Mutating a nanobody against acyl carrier protein

The target is a bacterial acyl carrier protein: MLDKIREIVVEQLGVEPEQVVMEASFTEDLGADSLDTVELIMAFEEEFGVEIPDTEAEKIKTIKDVVDYVEAHQ

The starting nanobody, numbered sequentially along its chain, is: QLQLVESGGGLVQAGGSLRLSCTASGSFDNMGWFRQGPGKEREFVAYINIATGRTYYADSVKGRFTISRDNAKNTLYLQMNSLKSEDTAVYYCAARDSSGRGLKVWGKGTRVTVSS

Folding the sequences together gives this model.
């Protein structure tokens, strides 16, 4: 799961794989802007077959938040 | 180089409708509409992937706003119906340049004011 999330984030944000750690913040640590964030949410939904409503997407700040959400909703 | 110009903003009564346009001067892969209300952070409104046509909306605008494209005019629209005072904001379009550089481009914004 984390390996797949890392692949998506590296592809979308152009960061180094080593930067994609559980505590990394998408906006503060990985440089995502508002457009990146929307695209990432959509990519995670498609890859893992989950739905991420706005109320849940607003809570997703770090890589760990994505891992936790996907594990809870697969 | 990709440039984005928003238009169509203005003053409208609550319950009314308004259509925003975003005209692009180049090719892009996807597009989003965002807005910033007085004293608030910029927030997501609507998104479209040009290649697939897939759309995605903020929950606060679902059922009221529609994003669409006019390929002949290289223009994207945001149709806003059932407007509320909470929709008052400067609306921005943003897109990713499809020239292979991946640069994100933002428009200058168009102001929408919804009066009661």
């Amino acid at each position: 799961m984390l390996d797949k999330i890392r692949e998506i984030v590296v592809e979308q944000l152009g960061v180094e794989p080593e930067q994609v750690v559980m505590e990394a913040s998408f906006t503060e640590d990985l440089g995502a802007d508002s457009l990146d964030t929307v695209e990432l949410i959509m990519a995670f939904e498609e890859e893992f077959g989950v739905e991420i409503p706005d109320t849940e997407a607003e809570k997703i700040k770090t890589i760990k938040d994505v891992v936790d959400y996907v594990e809870a909703h697969q | 180089q990709l440039q984005l110009v928003e238009s169509g903003g203005g003053l409208v009564q609550a319950g009314g409708s308004l259509r925003l346009s975003c005209t692009a001067s180049g090719s892009f892969d996807n597009m989003g509409w965002f807005r910033q209300g007085p004293g608030k952070e910029r927030e997501f409104v609507a998104y479209i992937n040009i290649a697939t046509g897939r759309t995605y909306y903020a929950d606060s605008v679902k059922g009221r706003f529609t994003i669409s494209r006019d390929n002949a005019k290289n223009t994207l629209y945001l149709q806003m119906n059932s407007l509320k005072s909470e929709d008052t904001a400067v609306y921005y379009c943003a897109a990713r340049d499809s020239s292979g550089r991946g640069l994100k481009v933002w428009g200058k914004g168009t102001r929408v004011t919804v009066s009661s």

All structures and binding changes described here are computed predictions rather than measurements.

The first variant is Y47R/R96K. The binder's Tyr47 lies against the target's Leu35, Val38, Glu39 and Met42, while its Arg96 forms salt bridges with target Asp36 and Glu39. The prediction is that binding goes down. No reliable bound structure emerges to explain why, and the starting design remains the reference, the best design so far.

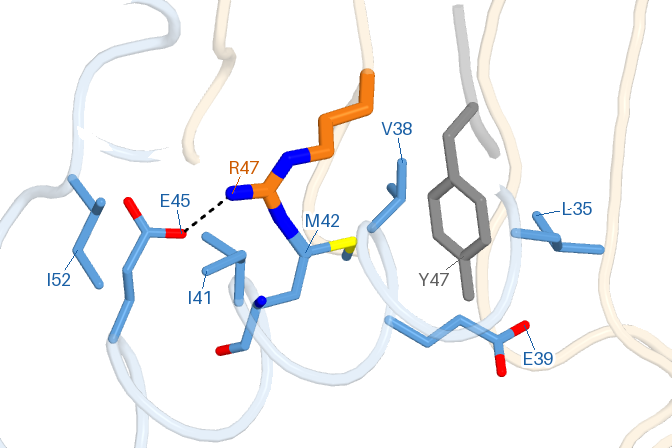
Y47R near target Leu35, Val38, Glu39 and Met42, with the old side chain gray, the new one orange and target residues blue. Dashes in these pictures mark polar contacts in a single prediction; the text follows the consensus of the predictions, so the two can differ.

N30R/Y56I/R96M replaces Arg96 along with Asn30, which hydrogen-bonds to target Glu39, and Tyr56, which touches target Met42 and hydrogen-bonds to the Ile52 backbone. The computed outcome against the reference is a loss. The complex is uncertain, though isoleucine and methionine cannot make their predecessors' polar side-chain bonds.

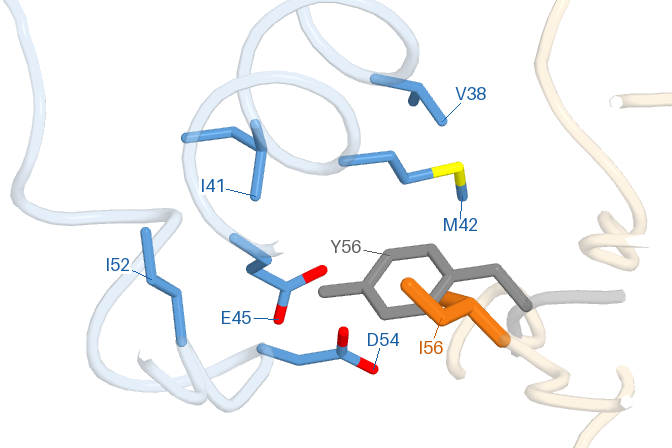
Y56I beside target Met42 and Ile52.

Y47F/Y56R/K104L changes both of those tyrosines plus Lys104, which rests on target Leu35 and pairs with Asp33 and Asp36. The result is predicted to bind far more tightly and becomes the reference. Phe47 keeps the tyrosine's packing. Arg56 retains the target's Met42 and Ile52 and adds Val38, plus salt bridges to Glu45 and Asp54. Leu104 sits against target Asp33 and Leu35. Elsewhere, binder Asn49 gains a hydrogen bond to target Glu39, and binder Arg96 trades Glu39 for Asp33. Arginine plausibly suits a greasy patch rimmed with acids, but the mutations share the credit.

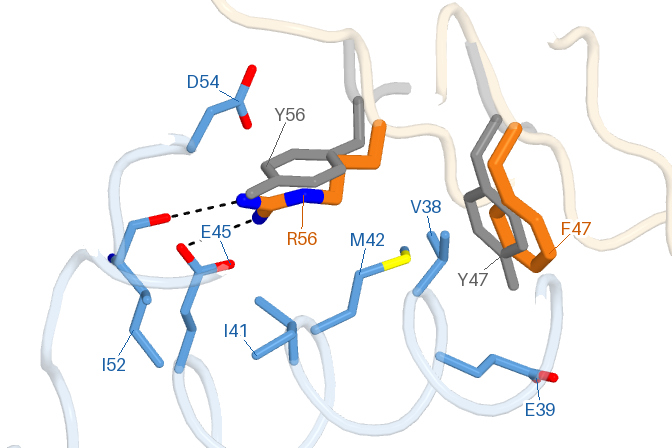
Y56R and Y47F among target Val38, Met42, Glu45 and Asp54.

M31R/A94I/R96Q alters Met31 and Ala94, which only graze target Leu35, and Arg96, now paired with target Asp33 and Asp36. With these mutations, the nanobody is expected to bind much more loosely. It has no dependable placement, so lost salt bridges and crowding near Leu35 are only possible causes.

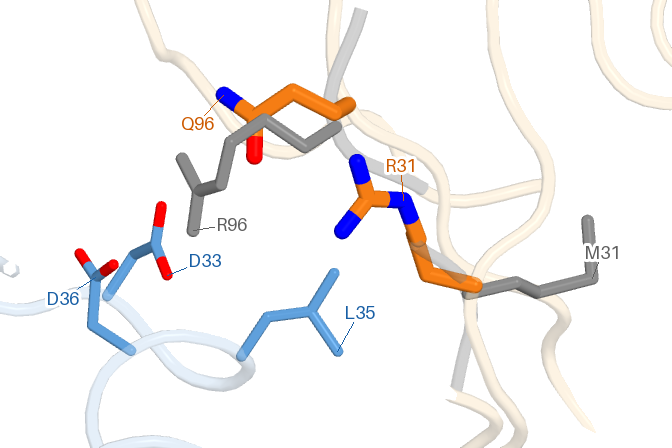
R96Q and M31R, laid onto the earlier pose, near target Asp33, Leu35 and Asp36.

F28Y/R56Y/L104K changes Phe28, which has no lasting target contact, and reverts the salt-bridging Arg56 and the nonpolar Leu104. This variant is modelled as a much weaker binder than the reference. Its geometry is unresolved, but the result suggests that Arg56, Leu104 or both matter.

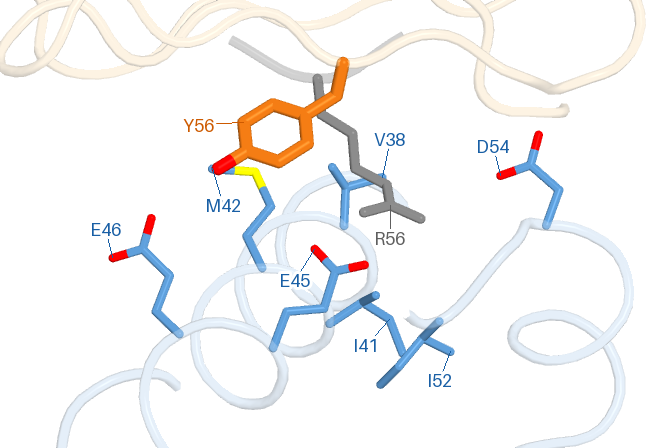
R56Y near target Met42, Glu45 and Asp54.

F47H/A94T swaps the ring covering target Leu35, Val38, Glu39 and Met42, and enlarges the alanine beside Leu35. By prediction, this makes the binder inferior to the reference. His47 hydrogen-bonds to target Glu39 and Thr94 reaches Leu35, but the binder's His47 and Phe34 both lose that leucine. The new contacts may not repay the lost aromatic packing.

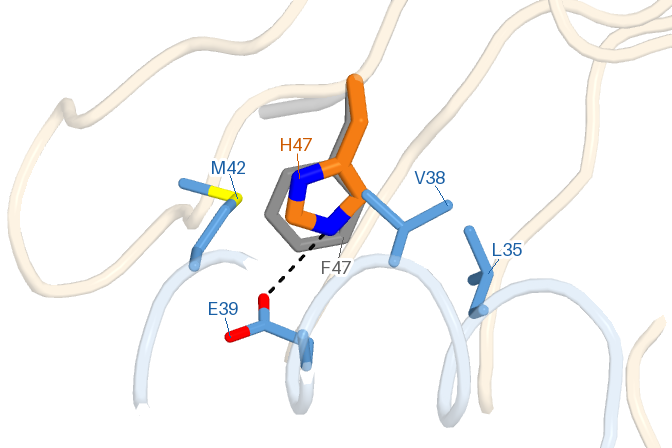
F47H beside target Leu35, Val38, Glu39 and Met42.

F47Y/R96K adds a hydroxyl to the same ring and replaces the arginine bridging target Asp33 and Asp36. Predicted binding is up, making this the reference. Tyr47 keeps the packing and hydrogen-bonds to target Glu39, which binder Asn30 releases. Lys96 holds both salt bridges and also leans on target Leu35. Either addition could help, and R96K's presence here casts suspicion on Y47R in the first variant.

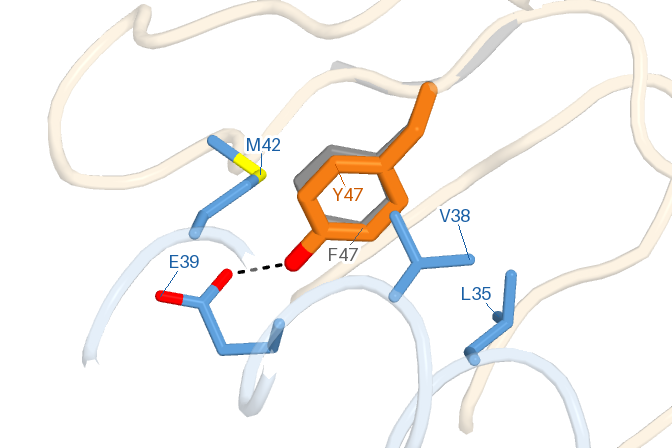
F47Y beside target Leu35, Val38, Glu39 and Met42.

In R54T/T55M/K96H, the outgoing Arg54 touches target Met42 and pairs with Glu46, Thr55 brushes target Met42, and Lys96 holds target Asp33, Leu35 and Asp36. The computed outcome is a gain, and all three mutations enter the reference. Thr54 still meets Met42, Met55 only skims it, and His96 nestles against target Asp33 and Leu35, hydrogen-bonding to the aspartate. Binder Asn30 takes over Asn49's bond to target Glu39, while Tyr47 loses target Leu35 and Arg56 loses target Val38. The contacts do not readily explain the gain, though exposed salt bridges often contribute little because water competes for the charges.

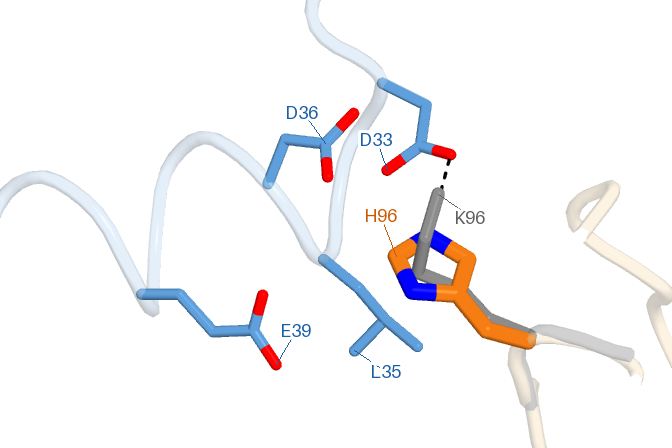
K96H near target Asp33, Leu35 and Asp36.

A94Y/A95I/L104Y enlarges two alanines at the fringe of target Leu35 and the leucine resting on Asp33 and Leu35. The resulting nanobody is predicted to be a far looser binder. It docks differently, with Tyr94 touching target Leu35 and hydrogen-bonding to Glu39, while Ile95 and Tyr104 make no stable contact. The extra bulk may prevent the earlier fit.

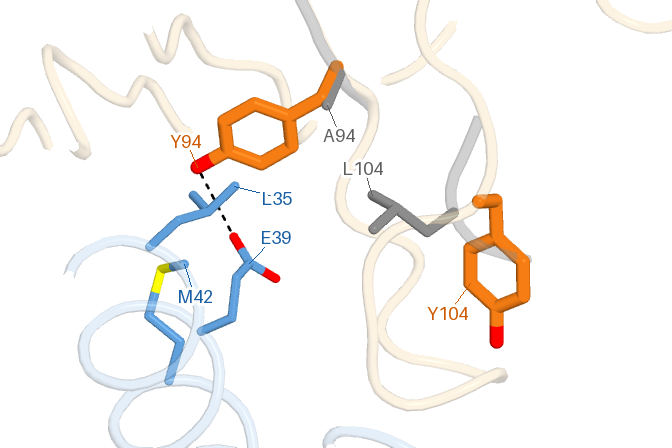
L104Y and A94Y near target Leu35 and Glu39, with the old binder laid onto the new pose.

M31Y/G32Y puts rings at two binder positions that scarcely reach target Leu35. Once they are in place, modelled binding is much looser. No convincing complex forms, perhaps because a glycine site leaves too little room for tyrosine.

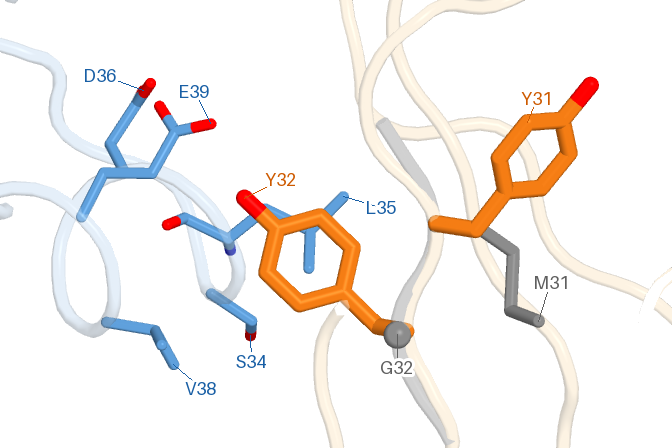
G32Y and M31Y, laid onto the earlier pose, around target Leu35.

R56K/A94G/L104K replaces the arginine holding target Met42, Glu45 and the Ile52 backbone, along with the alanine and leucine beside target Leu35. This variant is computed to be much weaker than the reference. Lys56 keeps Met42 and Glu45 but loses the backbone bond, Gly94 stays marginal, and Lys104 trades its packing for a salt bridge to target Asp36. Positive charge alone appears insufficient on this acidic surface.

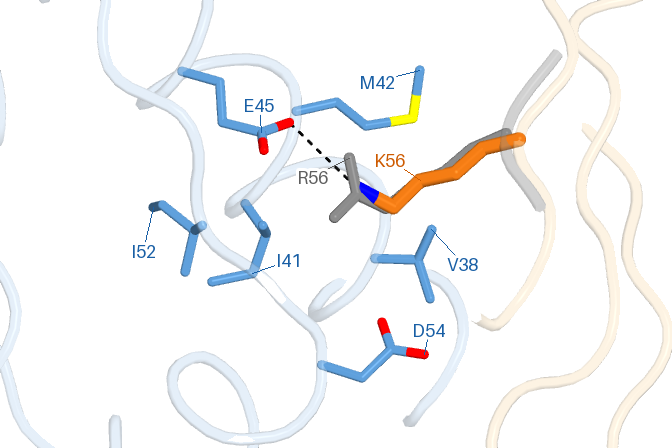
R56K near target Met42, Glu45 and Ile52.

M31F/Y47N changes Met31, at the edge of target Leu35, and Tyr47, which covers target Val38, Glu39 and Met42 and hydrogen-bonds to the glutamate. The pair is expected to make binding far inferior. There is no trustworthy structure, but asparagine is probably too small to replace the ring.

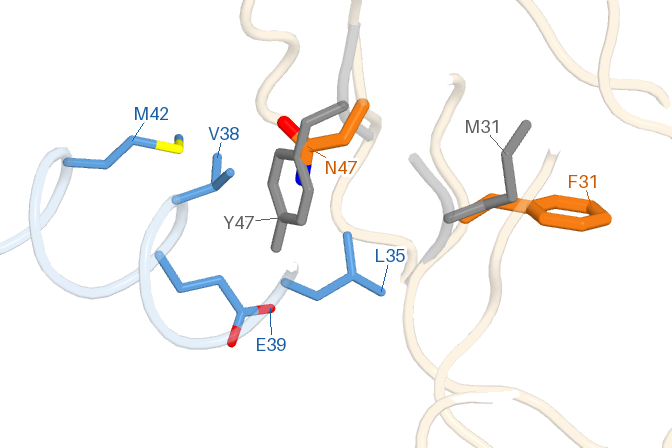
Y47N and M31F, laid onto the earlier pose, near target Leu35, Val38, Glu39 and Met42.

Y47V/N49Y/A95W replaces that same tyrosine and enlarges Asn49 and Ala95, which lightly touch target Glu39 and Leu35 respectively. Predicted binding is sharply down. With the binding mode unsettled, the missing ring and the added bulk are both suspects.

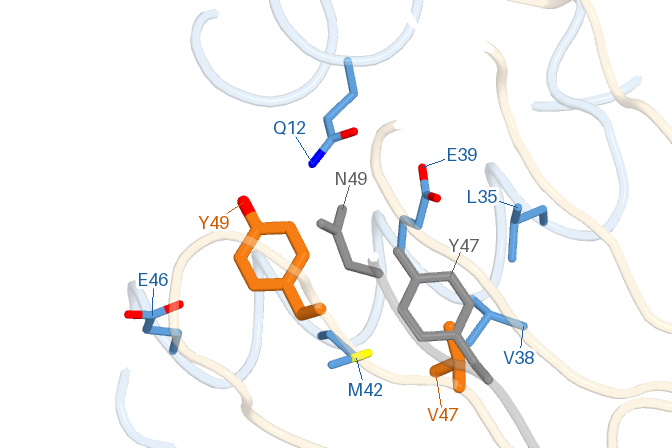
Y47V and N49Y near target Val38, Glu39 and Met42.

Y47V/R56K/H96Y changes the binder's hydrogen-bond partners for target Glu39, Ile52 and Asp33, respectively. The modelled outcome is a large loss. No clear docking arrangement appears, and the damage cannot be assigned to one mutation.

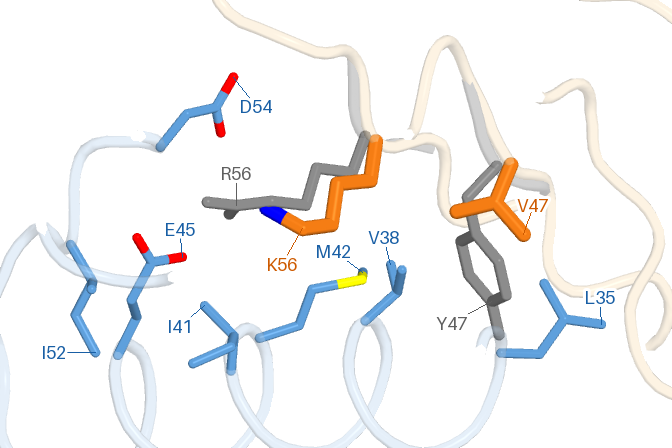
R56K and Y47V, laid onto the earlier pose, near target Val38, Met42, Glu45 and Ile52.

M55T/H96R/L104K restores starting residues at Met55, which skims target Met42, and at His96 and Leu104, which both lie against target Asp33 and Leu35. The result is predicted to bind far more loosely than the reference. Thr55 has no steady partner. Arg96 pairs with target Asp36 and Glu39, and Lys104 with Asp36, but neither rests on Leu35, and the hydrogen bond to Asp33 is gone. A close fit here seems worth more than extra salt bridges.

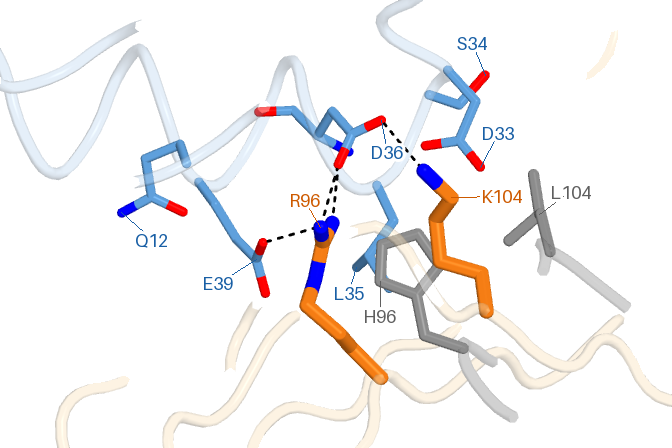
H96R and L104K near target Asp33, Leu35, Asp36 and Glu39.

T54R/R56Y/H96R reverts the threonine on target Met42, the arginine linking target Glu45 and Ile52, and the histidine on target Asp33 and Leu35. With these changes, the nanobody is expected to bind more loosely. Arg54 regains target Glu46, and Arg96 bridges target Asp33 and Asp36 but leaves Leu35. Tyr56 lies on target Val38, Met42 and Glu45, hydrogen-bonding to the glutamate but missing Ile52. Again, the added salt bridges apparently fail to cover what is lost.

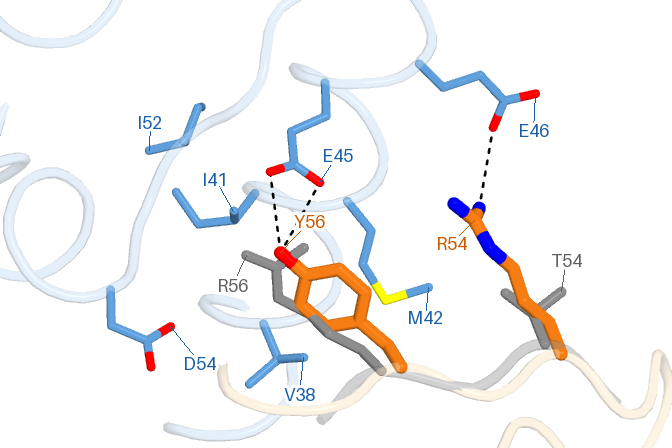
R56Y and T54R near target Met42, Glu45, Glu46 and Ile52.

M55T/R56Y/G100D changes the same arginine, the neighboring methionine that grazes target Met42, and Gly100, which has no consistent target contact. This variant is predicted to be a much weaker binder. Tyr56 touches only target Val38 and Met42, binder Thr54 slips off Met42, and neither Thr55 nor Asp100 engages steadily. Losing arginine's polar bonds probably hurts, as may adding negative charge against an acidic target.

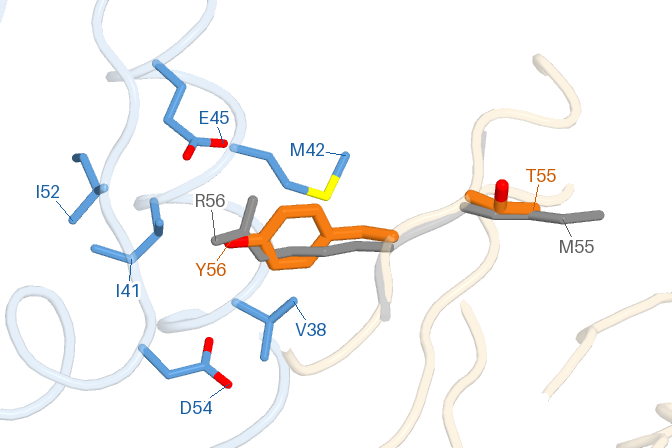
R56Y and M55T near target Val38, Met42 and Glu45.

The best design overall is the reference reached with R54T/T55M/K96H. It differs from the start by R54T/T55M/Y56R/R96H/K104L and is predicted to bind far better, with a confidently modelled interface.

Its sequence is: QLQLVESGGGLVQAGGSLRLSCTASGSFDNMGWFRQGPGKEREFVAYINIATGTMRYADSVKGRFTISRDNAKNTLYLQMNSLKSEDTAVYYCAAHDSSGRGLLVWGKGTRVTVSS

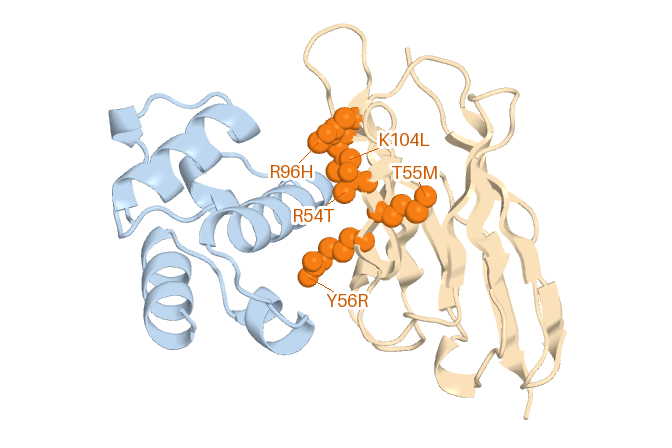
The final complex, with the target pale blue, the binder pale orange and side chains that differ from the start as orange spheres.

The predictions favor a binder that covers the target's helical Leu35, Val38 and Met42 while making well-placed polar bonds around them. At binder position 47, that means a large aromatic ring, either phenylalanine or a tyrosine that can also bond to target Glu39. At 56 it means arginine, which reaches both Glu45 and the Ile52 backbone of the target. Histidine at 96 and leucine at 104 suit the target's Asp33 and Leu35, and threonine suffices at 54. The binder's unchanged Asn30, Phe34, Phe44, Asp59 and Trp106 complete the interface.

The predictions disfavor smaller or charged residues at binder position 47, added bulk at 31, 32, 94 and 95, and giving up packing at 96 and 104 for positive charge simply because the target is acidic. Since the mutations always come in groups, each of these preferences is an inference from combinations.